# Antibody Fv substitutions against UspA

The target is universal stress protein UspA from Actinomycetes, or possibly one domain of it. The modelled site is a loop, the strands flanking it and nearby helix residues.

Target sequence: MCIVVGHHASEEGRAALQHAHREAGLRGRPLVVVTGPGPVPPDARIPASADVVEIDMPDPADRVLRAAQDRDAELLVVGTRHRSAVGKFLLGSTAQRIVLEAACPVLVVKADPS

Starting Fv: VH: QVQLQESGPGLVKPSETLSLTCTVSGFSVDINVLHWVRQAPGKGLEWLGVIFPSGSTIYNTPFTSRLTISVDTSKNQFSLKLSSVTAADTAVYYCARQVDNTLLHWGQGTLVTVSS VL: EIVLTQSPDFQSVTPKEKVTITCRASQSVETDLHWYQQKPDQSPKLLIKHASTLMSGIPSRFSGSGSGTDFTLTINSLEAEDAATYYCQQFYLFPLTFGQGTKLEIK

Predicted starting complex, target first:
Amino acid sequence: MCIVVGHHASEEGRAALQHAHREAGLRGRPLVVVTGPGPVPPDARIPASADVVEIDMPDPADRVLRAAQDRDAELLVVGTRHRSAVGKFLLGSTAQRIVLEAACPVLVVKADPS
Amino acid sequence: QVQLQESGPGLVKPSETLSLTCTVSGFSVDINVLHWVRQAPGKGLEWLGVIFPSGSTIYNTPFTSRLTISVDTSKNQFSLKLSSVTAADTAVYYCARQVDNTLLHWGQGTLVTVSS
Amino acid sequence: EIVLTQSPDFQSVTPKEKVTITCRASQSVETDLHWYQQKPDQSPKLLIKHASTLMSGIPSRFSGSGSGTDFTLTINSLEAEDAATYYCQQFYLFPLTFGQGTKLEIK
């Protein structure tokens, strides 16, 4: 069983990756970082111990859901942006799909807007 | 039993593409995490990049626009291409296999000189 | 990127002496730090993995210690064959990085 996180070049994506790395360490489990096509940028802060898995699907949610299913993930980690100024929660369409469709627990990481 | 061997031209002209092949035995390239490392004469070791079994690659910052690492599973080889070379790319190039999150198995290295 | 700074850059050492080489990381790498030995015209050889685990076939005079940002390679009774350049290397985050190297000579 493993921890799965998608790579995304954003503050919420980097926060998810950092938390997934920590969770994998705390649980003593492998970390799987899911990517789309093309080279992963060197500033993505990918843990060197991670298994980096390219899945050639156009929708980022499909990539992580496929990886979590294929690897029998115990946790899927996803990031989300800060709530609006009026406090309304803003969960993007990718994160919504992951939360609703994952067969395992999902850890939602909220990136601080400040 | 595990062996890696770099091969390719020893001399490359400036602005051209440096192309190297690592031929391996004792393991399959399609299920291993594989790296390239180089060392300029008299200098330290410089990590270039990695390719994962899935095909994912990560390249070191200075090389993101010039470096391509690829695998040929039918020949049990993986390769490096570095475009637009200059004299600063003169180095011994090593291929390496990742084991237990270390670079355990190394090729013997091949010197590539970039000169007119 | 994680910068590894070794000390010293160079040391001339009498046989049988104890040698200490340090490696300082710019941020914590936990214990994901390795030590390599490289002799002239040879590829690097892994000596110690994960800060302190001695690789099979490496003489017991070699040892490693540390975690986080401060690491040490120790040679407890230097032999002539230990003349080489030593590199630390972190395997905590991509891009992988090496220290600048420490060259040991026999004198």

All structures are computed, and each outcome is inferred from how a predicted interface is rated, with nothing measured. Numbering is sequential along each chain. Binder residues carry VH or VL, and unprefixed residues belong to the target.

At the start, CDR-H2 lies against strand residues Val52 to Glu54 and loop residues Pro39 and Val40, while CDR-L3 follows the loop from Arg45 to Ala48.

## VH Ser54Arg/VL Phe91Gln

This pair is predicted to diminish binding relative to the start. VH Ser54 hydrogen-bonds to the backbone of Val52 and Glu54, whereas the arginine loses these bonds and sits near Arg71, which probably repels it. VL Gln91 keeps the contact with Ala48, though it may share the cost.

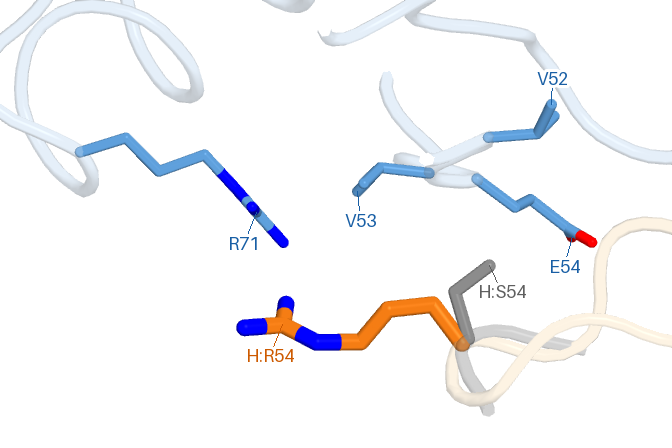
VH Ser54Arg near Val52, Glu54 and Arg71, with the old side chain gray, the new one orange and target residues blue. Each close-up shows one of several predicted models, with close polar atoms joined by dashes; the text counts only contacts that most of the models share.

## VL Tyr92Lys/Phe94Tyr

The modelled interaction gets much weaker. Originally, VL Tyr92 rests against His21, VL Phe94 covers Ile46 to Ala48, and both form backbone hydrogen bonds with the loop. The candidate cannot be placed reliably, so a penalty for added polarity is only a guess.

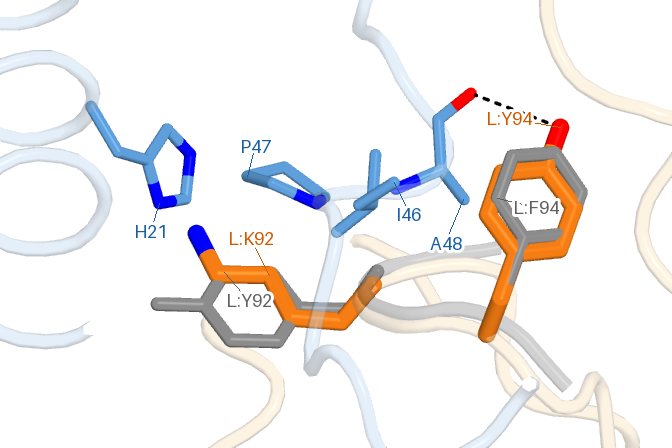
VL Tyr92Lys/Phe94Tyr with His21, Ile46, Pro47 and Ala48.

## VH Ser56Met/VL Pro95Ala

This candidate is a far poorer predicted binder. VH Ser56 sits against Val52 and hydrogen-bonds to Thr35 and the Glu54 backbone. Methionine may be too long for that space: the Fv docks differently, placing it against Glu101. VL Ala95 loses proline's faint contact with Pro42.

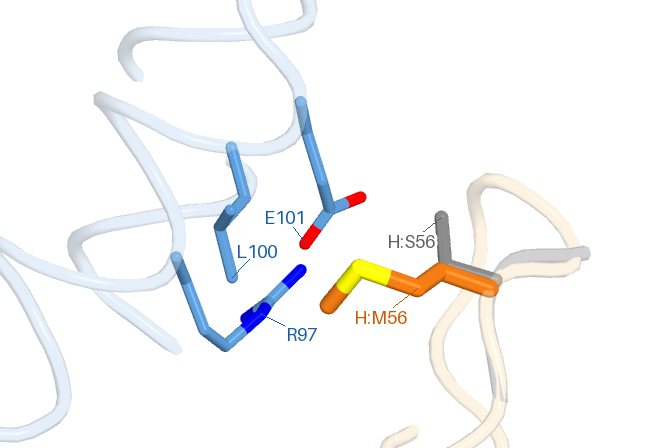
VH Ser56Met near Arg97, Leu100 and Glu101, with the old binder overlaid on the new pose.

## VH Phe52Tyr/VL Tyr92Arg

Predicted binding diminishes, and the pose again changes. VH residue 52 leaves Val52 for Arg97, Leu100 and Glu101. VL residue 92 trades His21 and Ala48 for a salt bridge to Glu12 and a backbone bond to Ser93, close to the like-charged Arg81. These new contacts apparently fail to repay those lost.

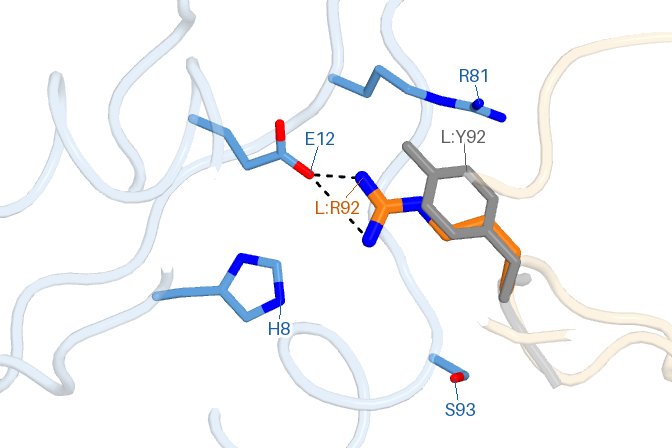
VL Tyr92Arg near Glu12, Arg81 and Ser93, with the old binder overlaid on the new pose.

## VL Pro95Ser/Leu96Lys

These substitutions greatly weaken the modelled interaction, leaving no dependable pose. The original residues only graze Pro42 and Ala48, so their contacts do not explain the result. Removing proline and adding a charge might disturb the shape of CDR-L3.

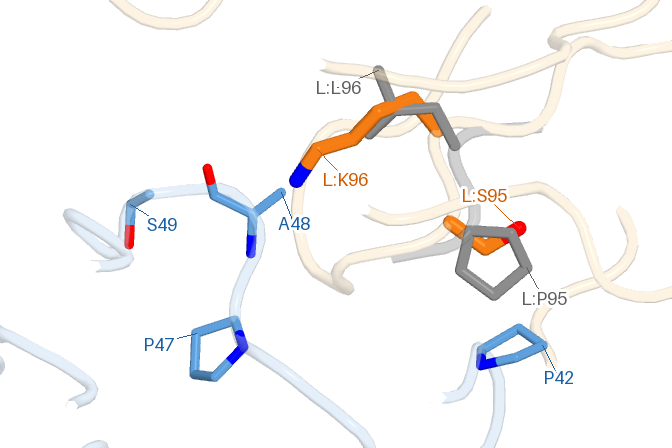
VL Pro95Ser/Leu96Lys overlaid on the earlier pose, near Pro42 and Ala48.

## VH Phe52Val/Ile58Tyr

The result is a much poorer predicted binder, with uncertain placement. VH Phe52 normally meets Val52, and VH Ile58 meets Val40 and Ile46. Shrinking one while enlarging the other plausibly spoils the fit to this hydrophobic patch.

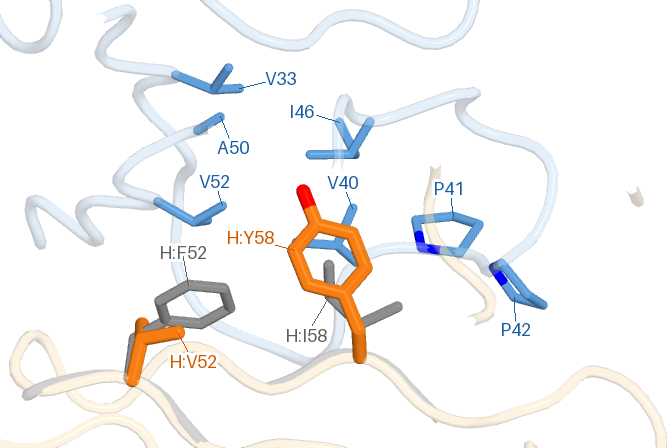
VH Phe52Val/Ile58Tyr overlaid on the earlier pose, near Val40, Ile46 and Val52.

## VL Tyr92Leu/Phe94Leu

The leucines are predicted to diminish binding sharply, and no reliable pose emerges. Leucine is hydrophobic but lacks the flat rings that lay against His21 and Ile46 to Ala48, suggesting that shape matters at one or both positions.

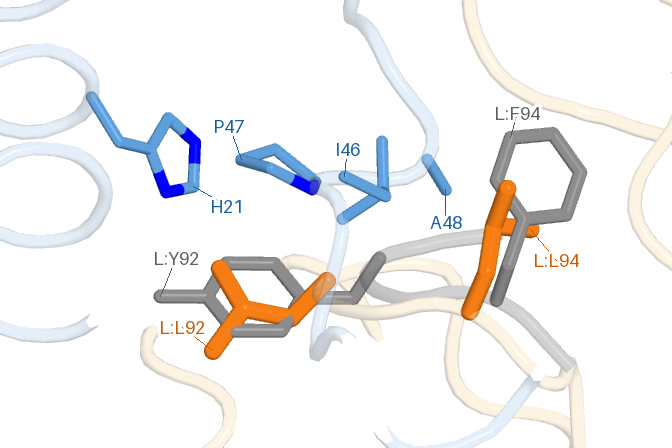
VL Tyr92Leu/Phe94Leu with His21, Ile46, Pro47 and Ala48.

## VH Asp30Ser/Ser54Asn

The modelled interaction gets stronger, and this candidate replaces the start as the best design so far. VH residue 30 has no lasting target contact in either form. VH Asn54 keeps the Val53 contact and the Glu54 backbone bond but loses the bond to Val52. Elsewhere, VH Thr61 gains contact with Pro42, and VH Ser56 loses its bond to Thr35. This mixed exchange does not clearly explain the gain.

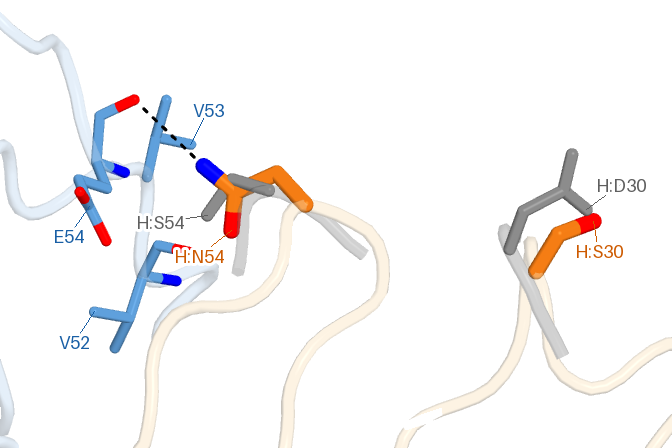
VH Asp30Ser/Ser54Asn with Val52, Val53 and Glu54.

## VL Gln27Trp/Phe94Val

Against the new best design so far, predicted binding falls steeply. VL residue 27 only brushes Arg45 either way. VL Val94 keeps the Ile46 backbone bond and Ala48 contact but loses packing against Ile46 and Pro47, while VH Tyr59 leaves Pro39. The missing ring is the likelier cause, although it is not tested alone.

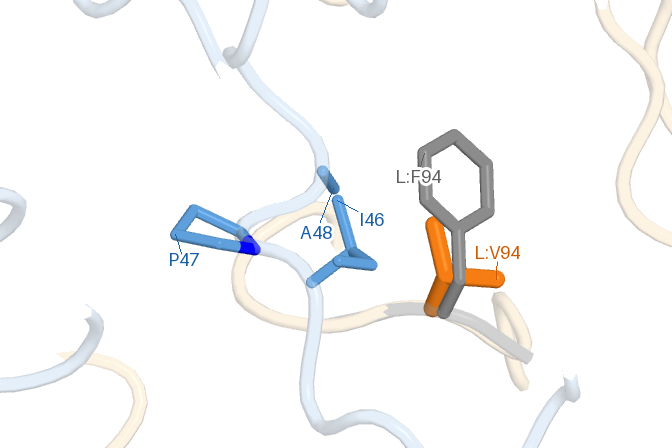
VL Phe94Val with Ile46, Pro47 and Ala48.

## VH Phe52Leu/VL Leu93Val

This pair makes a far poorer predicted binder. Both side chains shrink, which could loosen the packing of VH residue 52 against Val52 and VL residue 93 against Arg45. The new pose is too uncertain to confirm this.

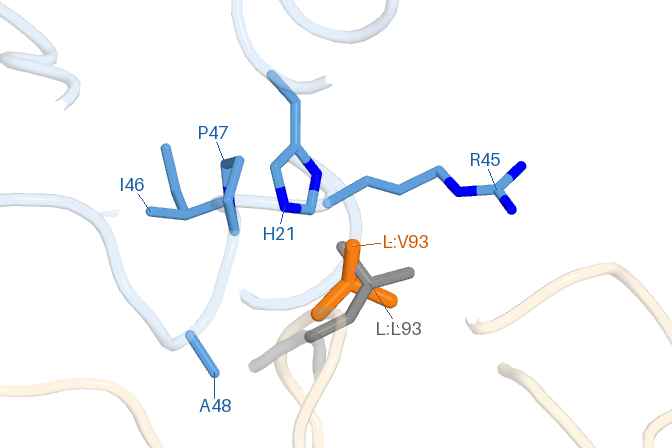
VL Leu93Val with His21 and Arg45 to Ala48.

## VH Tyr59Trp/VL Leu96Asp

The modelled interaction becomes far weaker, without a trustworthy pose. VH Tyr59 had rested on Pro39, and VL Leu96 had skimmed Ala48. The larger ring may fit badly, or the aspartate may put a charge somewhere poorly solvated.

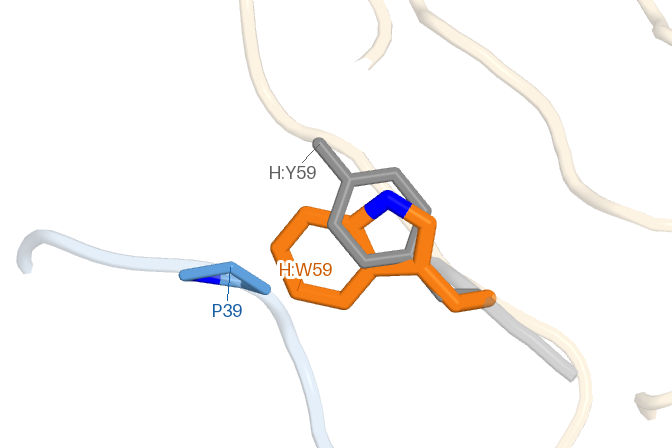
VH Tyr59Trp overlaid on the earlier pose, beside Pro39.

## VH Ser56Trp/Asn101Phe

A large loss of binding is predicted, and the placement is unresolved. Bulky rings replace VH Ser56, against the strand, and VH Asn101, against Ser49. As with methionine, crowding at VH position 56 is plausible, but either substitution could be responsible.

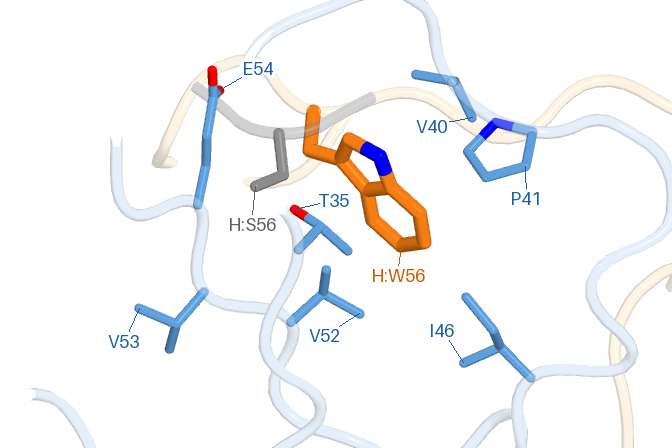
VH Ser56Trp with Thr35, Val40, Ile46 and Val52 to Glu54.

## VH Asn54Gln/Gly55Arg

This pair is predicted to boost binding and is carried forward. VH Gln54 stays against Val53 but gives up the Glu54 backbone bond, while VH Ser56 regains its bond to Thr35. VH Arg55, like the glycine, only grazes Glu54. Charge attraction might help, but the contacts leave the cause open.

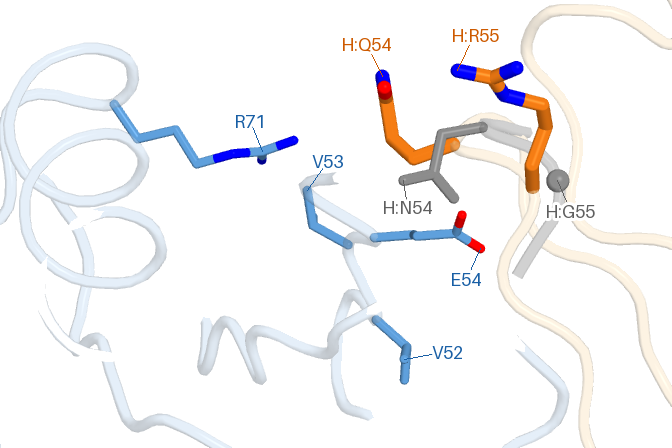
VH Asn54Gln/Gly55Arg with Val52 to Glu54 and Arg71.

## VH Ser56Ala/Gln98Arg

This candidate is a better predicted binder and becomes the best design so far. VH Gln98 hardly reached Ala48, whereas the longer, positive arginine forms a salt bridge with Asp51 and hydrogen-bonds to the Ala50 backbone. VH Ala56 loses serine's hydrogen bonds but still fits against Val52. The arginine's contacts could explain the gain, though the two substitutions are not tested separately.

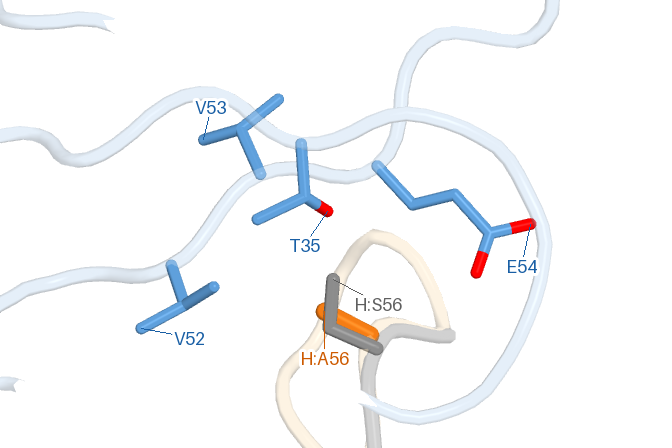
VH Ser56Ala with Thr35 and Val52 to Glu54.

## VH Arg55Gly/VL Tyr92Trp

Predicted binding is essentially unchanged, so neither substitution is kept. VL Trp92 preserves the His21 packing and Ala48 backbone bond, VH residue 55 remains marginal to Glu54, and VH Thr61 loses contact with Pro42. Unless opposing effects cancel, the arginine is dispensable and either ring serves.

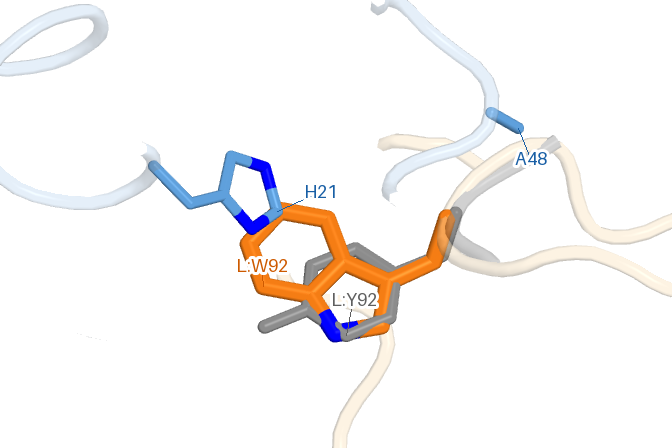
VL Tyr92Trp with His21 and Ala48.

## VH Asp30Ser/Ser54Gln/Gly55Arg/Ser56Ala/Gln98Arg

These accumulated substitutions give the best design overall, a far better predicted binder than the start, with a confidently modelled interface and an unchanged VL.

Final Fv: VH: QVQLQESGPGLVKPSETLSLTCTVSGFSVSINVLHWVRQAPGKGLEWLGVIFPQRATIYNTPFTSRLTISVDTSKNQFSLKLSSVTAADTAVYYCARRVDNTLLHWGQGTLVTVSS VL: EIVLTQSPDFQSVTPKEKVTITCRASQSVETDLHWYQQKPDQSPKLLIKHASTLMSGIPSRFSGSGSGTDFTLTINSLEAEDAATYYCQQFYLFPLTFGQGTKLEIK

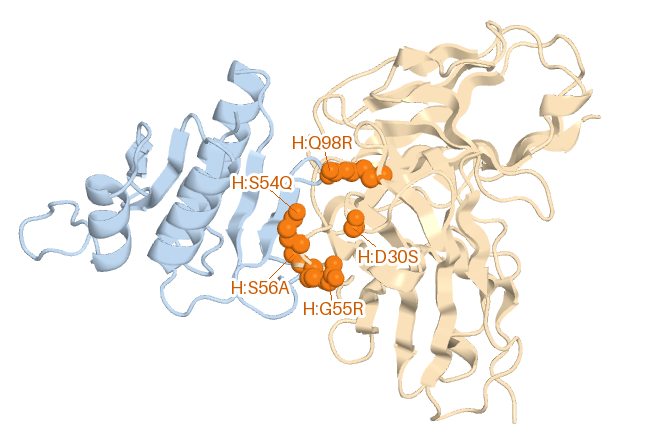
The whole complex, with the target pale blue, the binder pale orange and side chains that differ from the start as orange spheres.

## What UspA wants from a binder

The predictions favor aromatic and hydrophobic packing along the loop and strand: VL Phe94 over Ile46 to Ala48, tyrosine or tryptophan at VL 92 against His21, VH Phe52 on Val52, and VH Ile58 on Val40 and Ile46. Backbone hydrogen bonds from VH Thr57, VL Tyr92 and VL Phe94 hold the loop alongside.

Around this core, they favor a small residue at VH 56, a neutral polar one at VH 54, and arginine at VH 98 facing Asp51. They disfavor bulk at VH 56, positive charge at VH 54 near Arg71, replacing the core rings with aliphatic side chains, losing VL Pro95, and charge at VL 96. Because every candidate changes two residues, each single-position preference remains an inference.